User: The target is an XRE family transcriptional regulator from Erysipelotrichales. Its mostly helical site mixes greasy side chains with lysines and arginines, so how can an antibody cover the former while accommodating the charges?

The target sequence: MNKIAKVNHPVVKNIVRVINDKGFKQNAIAENAGMTPQALCDVIGDRRILKINEIVRLAAALGVDISELFKTD

The starting Fv: VH: EVQLLESGGGLVQPGGSLRLSCAVSGITSNIVFINWVRQAPGKGLEWIGIIFSDALTFYATWAKGRFTISRDNSKNTVYLQMNSLRAEDTAVYYCARLSVPDEDHDSLDLWGQGTLVTVSS VL: DIQMTQSPSSVSASVGDRVTITCQSSPSDDGYDLSWYQQKPGKAPKLLIYEAKKLQSGVPSRFSGSGSGTDFTLTISSLQPEDFATYYCGGMPYASAPSTFGGGTKVEIK

Folding the sequences together gives this model.
């Protein structure tokens, strides 16, 4: 089990879900959140821990409340 | 200018309950993320939890179940409800603002002066 | 969970000395925001350094931060009498973390 994946859960799962559900482009979401495409790719691949400031900006870029990114099944 | 002021501290017996308040002034919106941090006498800083503007909360594992953070946006106030208090809960309790969203980094850039809670028979 | 190991626990130094305090985080991550806080006796903590290296407004330039990944350093280049305080490193948790602060370093003036 990846330590980074545990820390990023459930936020990364929900980011990917919202991107897919709304038909967004991952690189466009990264840019709108003030992240490089590589930085978001590393977060989604569980190679990089996601910061609170990035979660806030990603929620805004995705058009969702921050609580949507923390929801669990 | 944003300011934080804690209140509600005092002497309480073991097993008792206490609610602390953090009054937030000088804000123009409800977008303020408030943390509670405590410090036992002679000890280090201990993070308790955070409340987001939409009332989403997260807690340190040791605080879950006994401590509850809530907010009343009509009063610009954040609360810390403490239950089943023990002697080791004796501490100065601070509220502190997360720099986000006003800044683009994660830090506690504004602190209240703290309120003392003493748990003693 | 994110853990912070801070050293030394205390240091005695003279005015004008260079003081170095270290903090080690686990897990290691380039995206981790590390801050340094100063606390004087009887006072609330005060933010000194954010994003490991950036000086908070109003903080004297004798304070500096360095490091990335797992190892971070706070340096006071020429210790002043008002720098007698306890210093804490800390990152912001998300999800549940058992501690976001190092154990602290008390700087005592000889």
């Amino acid at each position: 089990m990846n330590k980074i994946a545990k820390v990023n859960h459930p936020v990364v799962k929900n980011i990917v879900r919202v991107i897919n559900d709304k038909g967004f482009k991952q690189n466009a979401i990264a840019e709108n959140a003030g992240m490089t495409p590589q930085a978001l790719c590393d977060v989604i691949g569980d190679r990089r821990i996601l910061k609170i400031n990035e979660i806030v900006r990603l929620a805004a870029a995705l058009g969702v409340d921050i609580s949507e990114l923390f929801k669990t099944d | 200018e944003v300011q934080l002021l804690e209140s509600g501290g005092g002497l309480v017996q073991p097993g008792g309950s206490l609610r602390l308040s953090c009054a937030v002034s000088g804000i123009t919106s409800n977008i303020v993320f408030i943390n509670w941090v405590r410090q036992a006498p002679g000890k280090g800083l201990e993070w308790i939890g955070i409340i987001f503007s939409d009332a989403l909360t997260f807690y340190a594992t040791w605080a879950k179940g006994r401590f509850t953070i809530s907010r009343d946006n009509s009063k610009n106030t954040v609360y810390l409800q403490m239950n089943s208090l023990r002697a080791e809960d004796t501490a100065v309790y601070y509220c502190a603002r997360l720099s986000v969203p006003d800044e683009d980094h994660d830090s506690l850039d504004l602190w209240g002066q703290g309120t003392l809670v003493t748990v003693s028979s | 969970d994110i853990q912070m190991t801070q050293s030394p626990s205390s240091v005695s130094a003279s005015v004008g000395d260079r003081v170095t305090i270290t903090c080690q985080s686990s897990p290691s991550d380039d995206g981790y925001d590390l801050s340094w806080y100063q606390q004087k006796p009887g006072k609330a903590p005060k933010l000194l350094i954010y994003e490991a290296k950036k000086l908070q407004s109003g903080v004297p330039s004798r304070f500096s931060g360095s490091g990335s990944g797992t190892d971070f350093t706070l340096t006071i280049s020429s210790l002043q009498p008002e720098d007698f305080a306890t210093y804490y490193c800390g990152g912001m948790p998300y999800a549940s973390a058992p501690s976001t602060f190092g154990g602290g370093t008390k700087v005592e003036i000889k």

Expert: The starting heavy chain lays hydrophobic residues against target I52, V56, I66 and F70, while light-chain D33 pairs with target K51. Numbering is sequential along each chain, not an antibody scheme. All structures and effects here come from prediction, with no binding measured.

User: What happens with heavy-chain V100Y+D104E and light-chain D29K+Y94L?

Expert: V100 rests on target N53 and V56, and D104 grazes N53 and R57. D29 contacts R48 and hydrogen-bonds to the I49 backbone, while Y94 covers V7, I49 and I52. The mutant outperforms the start in silico and becomes the current lead. Y100 keeps valine's partners, and E104 forms a salt bridge with R57, plausibly through its longer reach. K29 only brushes I49, and L94 retains I52. No single swap can take the credit.

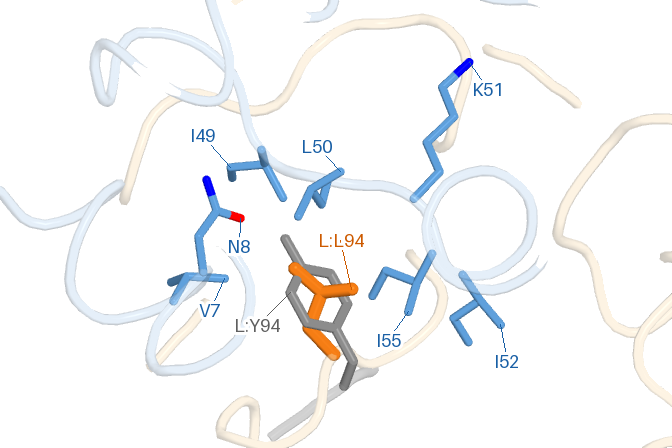
Light-chain Y94L near target V7, I49 and I52, with the old side chain gray, the new one orange and target residues blue. In every panel, a dashed line is a polar contact in that particular model; a bond that most other predictions lack is treated as absent in the text.

User: How about heavy-chain F58Y+D106S and light-chain P27I+L94F?

Expert: F58 sits against target F70, P27 against K3 and V7, and L94 against I52. D106, in CDR-H3, hydrogen-bonds to N53 and to the backbone of I52 and N53. This mutant ranks far worse than the current lead, with no reliable placement on the target. Losing the carboxylate's hydrogen bonds is one possible cause.

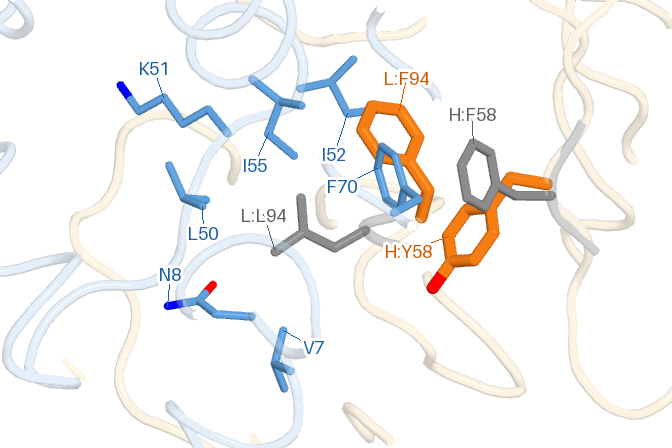
Light-chain L94F and heavy-chain F58Y overlaid on the earlier pose, near target I52 and F70.

User: And heavy-chain F58Y+L98R+E104H with light-chain Y32N?

Expert: F58 meets target F70, L98 meets I52, E104 pairs with R57, and Y32 skims R48 and K51. By the model, the mutant is far less likely to bind, and its pose is uncertain. Arginine may bring an unwelcome charge to greasy I52.

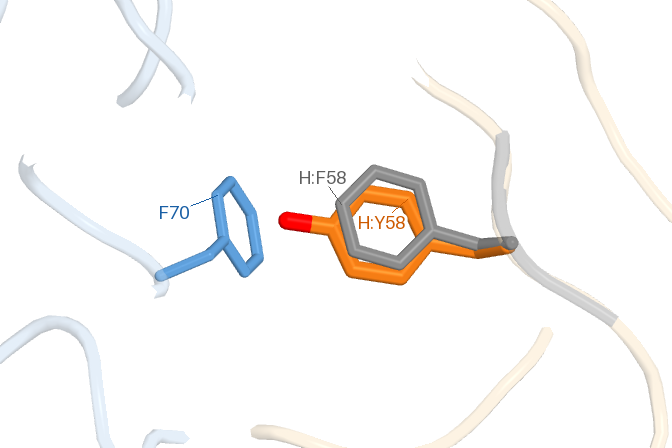
Heavy-chain F58Y overlaid on the earlier pose, beside target F70.

User: What about heavy-chain F58I+Y100Q and light-chain D30Q+L94M?

Expert: F58 leans on target F70, Y100 on N53 and V56, and L94 on I52, while D30 hardly reaches R48. The mutant underperforms in silico. I58 keeps F70, Q30 makes a backbone hydrogen bond with I49, and M94 shifts to V7, V11 and I55. However, Q100 has no stable partner and the E104 salt bridge disappears, losses that may outweigh the gains.

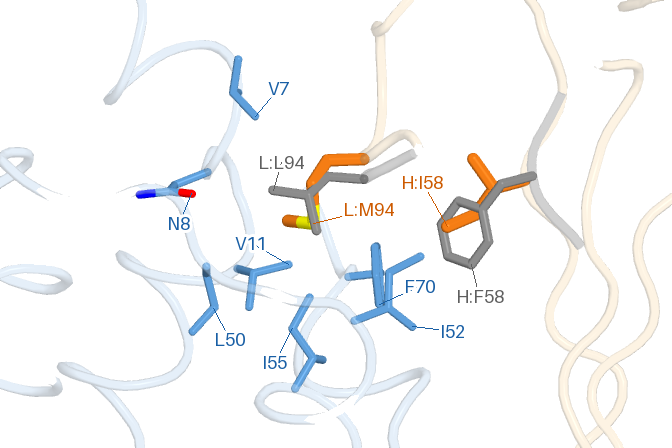
Light-chain L94M and heavy-chain F58I, with target V7, V11, I55 and F70.

User: How does heavy-chain F33Y+F52Q fare with light-chain Y32W+D33E?

Expert: F33 covers target V56, and F52 covers I52 and I66. D33 lies against K51, which Y32 grazes along with R48. These swaps are predicted to impair binding severely, and no dependable pose emerges. Adding polar groups over the hydrophobic patch could be responsible.

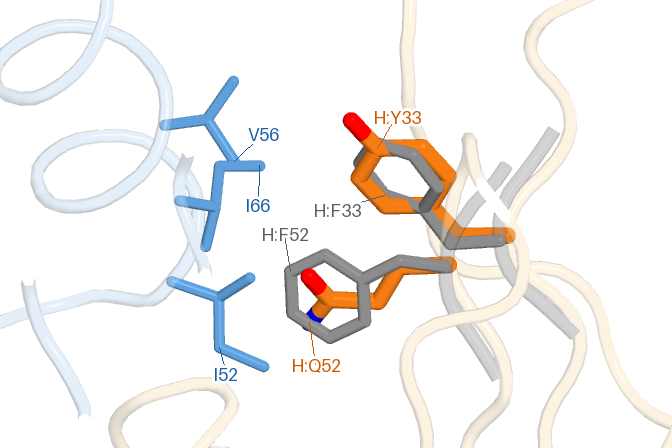
Heavy-chain F52Q and F33Y overlaid on the earlier pose, near target I52, V56 and I66.

User: Consider heavy-chain F52H+Y100S+D106I with light-chain Y32I.

Expert: F52 touches target I52 and I66, Y100 touches N53 and V56, D106 holds the backbone at I52 and N53, and Y32 skims R48 and K51. The mutant ranks far worse, without a trustworthy pose. Isoleucine's side chain cannot accept hydrogen bonds and serine offers little surface, so either may contribute.

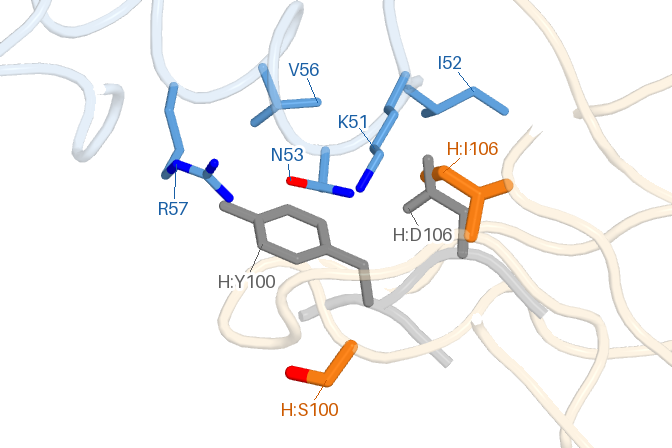
Heavy-chain D106I and Y100S overlaid on the earlier pose, near target I52, N53 and V56.

User: What comes of heavy-chain D54Q+Y100K+D106S and light-chain P27A?

Expert: D54 has no lasting contact in the current lead. Y100 and D106 flank target N53, and P27 meets K3 and V7. Binding is far less likely, by the model, which cannot place the antibody with confidence. Removing an acid and adding a lysine near target K51 and R57 may be electrostatically costly.

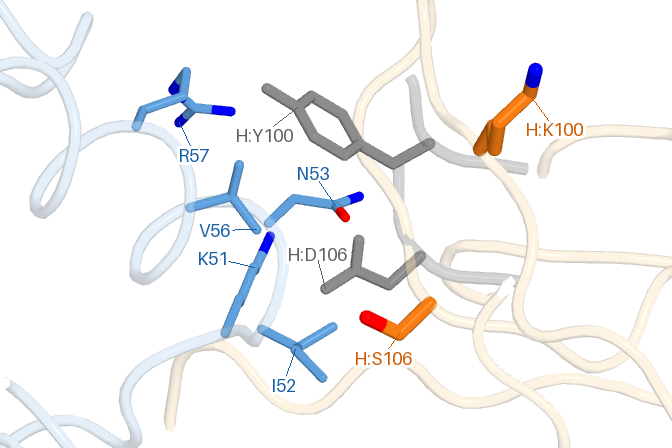
Heavy-chain D106S and Y100K, with target K51, N53 and R57.

User: And heavy-chain F33L+Y100T+D106E with light-chain D33I?

Expert: F33 and Y100 share target V56, D106 bonds to N53 and the adjoining backbone, and D33 contacts K51. The mutant underperforms by a wide margin in silico. E106 keeps the backbone hydrogen bonds but loses the one to N53's side chain, and T100 makes a backbone hydrogen bond with N53. L33 only grazes I52 and V56, and I33 lets go of K51. Backbone bonds apparently cannot offset the other changes.

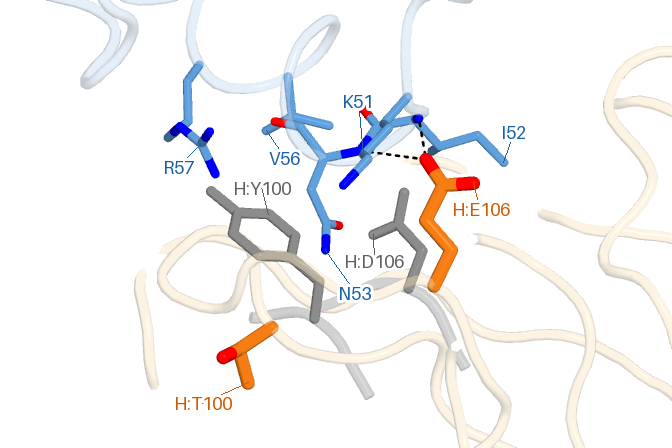
Heavy-chain D106E and Y100T, with target I52, N53 and V56.

User: What does heavy-chain L98Y do alone?

Expert: L98 nestles against target I52. The swap is predicted to impair binding greatly. Y98 keeps I52 and adds a hydrogen bond to the N53 backbone, but heavy-chain E104 loses R57 and light-chain P27 loses V7. This spot seems tuned to leucine's shape, so a new hydrogen bond need not be a net gain.

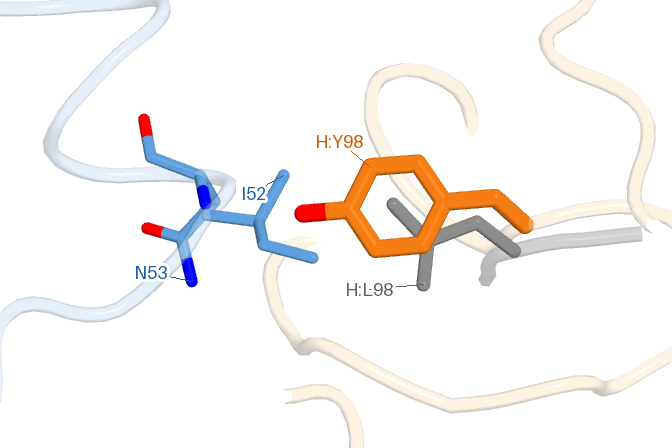
Heavy-chain L98Y beside target I52 and N53.

User: How about heavy-chain L98M+E104G and light-chain Y32F+E51R?

Expert: L98 contacts target I52 and E104 pairs with R57, while Y32 and E51 both brush K51. The mutant ranks far worse and has no convincing pose. It removes acids near basic residues and puts arginine by K51, so repulsion is plausible, as is a poorer fit at heavy-chain 98.

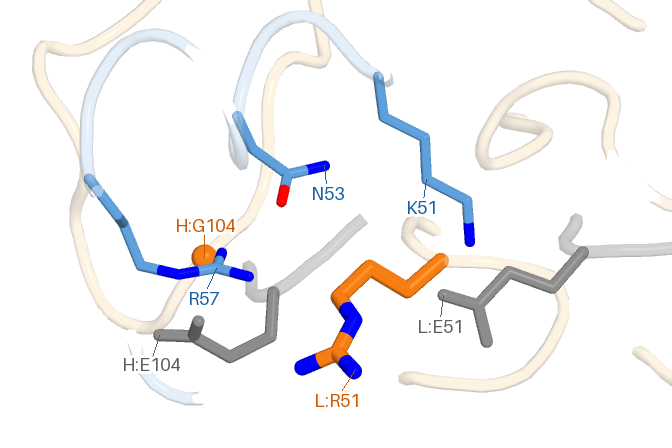
Heavy-chain E104G and light-chain E51R, with target K51, N53 and R57.

User: What of heavy-chain F58Y with light-chain P27S+Y32R+S96G?

Expert: F58 rests on target F70 and P27 on K3 and V7. Y32 skims R48 and K51, and S96 skims K6, V7 and H9. By the model, this mutant is much less likely to bind. It docks differently, with Y58 on V56, R32 on V7 and I52, and both S27 and G96 disengaged. The contacts don't reveal which swap moves it.

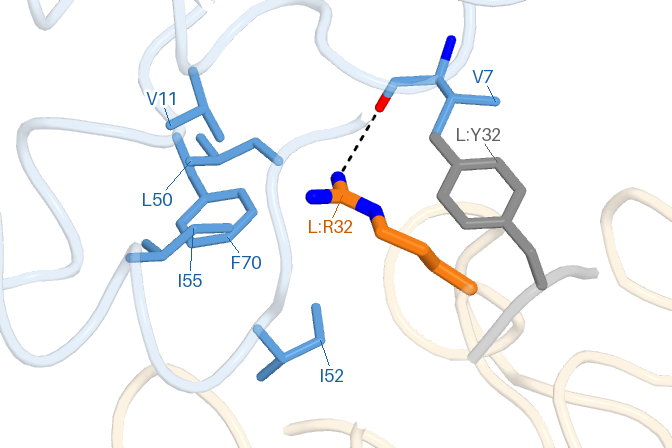
Light-chain Y32R with the old binder overlaid on the new pose, near target V7 and I52.

User: And light-chain P93L alone?

Expert: P93, in CDR-L3, makes only glancing contact with target I52. The mutant ranks better and becomes the current lead. L93 lightly touches V7, I49, L50 and I52, and light-chain A97 now settles against V7. Since leucine's own contacts are faint, replacing the rigid proline may help mainly by letting the loop adjust.

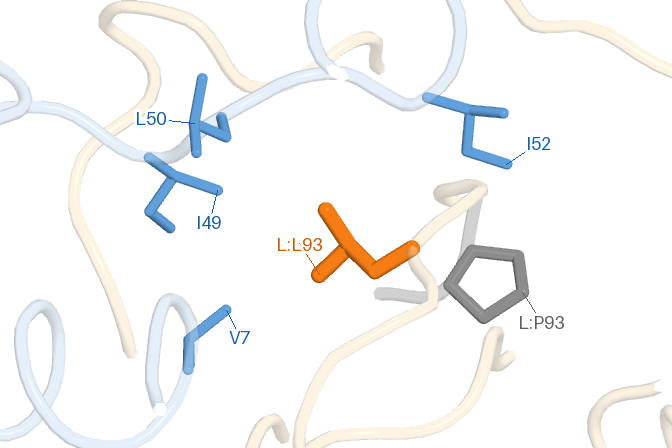
Light-chain P93L near target V7, I49, L50 and I52.

User: What does heavy-chain F33M do?

Expert: F33, in CDR-H1, presses on target V56. This mutant underperforms the current lead heavily in silico. M33 still reaches V56 and heavy-chain F52 gains I52 and V56, but Y100 comes away from N53 and V56, and D106 no longer packs against N53. The phenyl ring may help position its neighbors, something hydrophobicity alone would not supply.

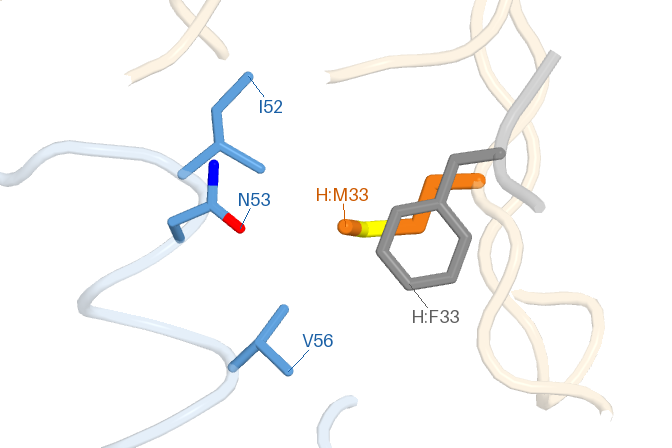
Heavy-chain F33M beside target I52, N53 and V56.

User: How about heavy-chain F58G+D106P and light-chain G31Y+M92W?

Expert: F58 meets target F70, and D106 bonds to the backbone of I52 and N53. G31 grazes R48, I49 and K51, and M92 grazes I52. A large impairment of binding is predicted, with no reliable pose. The ring and carboxylate both vanish while the light chain gains bulk, and any of these could matter.

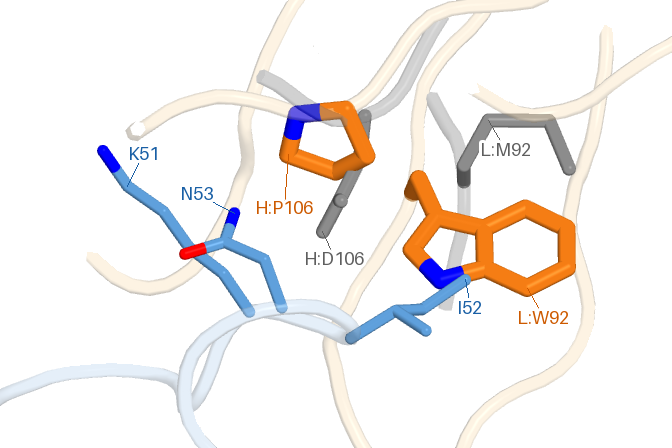
Heavy-chain D106P and light-chain M92W overlaid on the earlier pose, near target K51, I52 and N53.

User: And heavy-chain F58H alone?

Expert: F58, in CDR-H2, lies against target F70. The mutant ranks worse. H58 holds no stable contact, and heavy-chain L56 moves onto F70. The smaller, more polar ring probably suits that nonpolar surface less well.

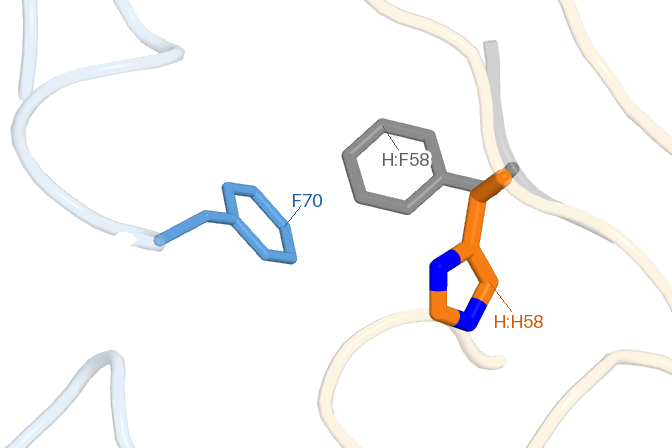
Heavy-chain F58H beside target F70.

User: Which design comes out best, and what does this target want?

Expert: The best carries heavy-chain V100Y+D104E and light-chain D29K+P93L+Y94L. It ranks far better than the start, with a confidently predicted interface.

Its sequence: VH: EVQLLESGGGLVQPGGSLRLSCAVSGITSNIVFINWVRQAPGKGLEWIGIIFSDALTFYATWAKGRFTISRDNSKNTVYLQMNSLRAEDTAVYYCARLSYPDEEHDSLDLWGQGTLVTVSS VL: DIQMTQSPSSVSASVGDRVTITCQSSPSKDGYDLSWYQQKPGKAPKLLIYEAKKLQSGVPSRFSGSGSGTDFTLTISSLQPEDFATYYCGGMLLASAPSTFGGGTKVEIK

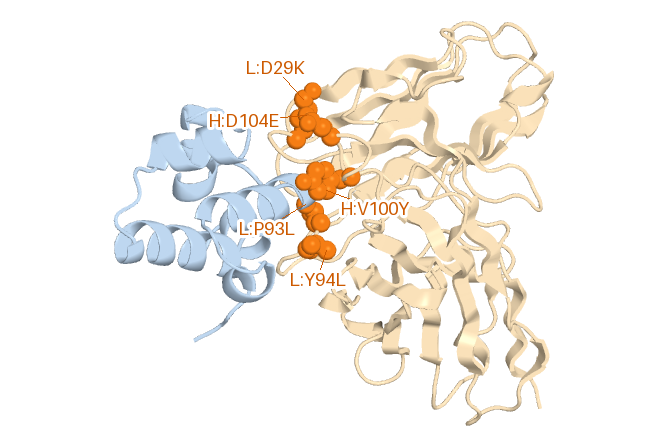
The final complex, with the target pale blue, the binder pale orange and side chains that differ from the start as orange spheres.

The predictions favor close-fitting hydrophobic residues on the heavy chain: F33 on target V56, L98 on I52, F58 on F70, F52 and L56 on I66, and Y100 across N53, V56 and R57. The single swaps at 33, 58 and 98 give the clearest evidence.

They also favor well-placed acids. Heavy-chain D106 hydrogen-bonds at target I52 and N53, and light-chain D33 and E51 pair with K51, though none is tested alone. The heavy-chain E104 bridge to R57 is not a steady feature of the final model, so it may be dispensable.

In light-chain CDR-L3, the predictions prefer leucine to proline at 93, with L94 on target I52, S96 bonding to the K6 and V7 backbone, and A97 on V7. They argue against reshaping the heavy-chain hydrophobic contacts and, more tentatively, against replacing D106 or adding positive charge near target K51 and R57.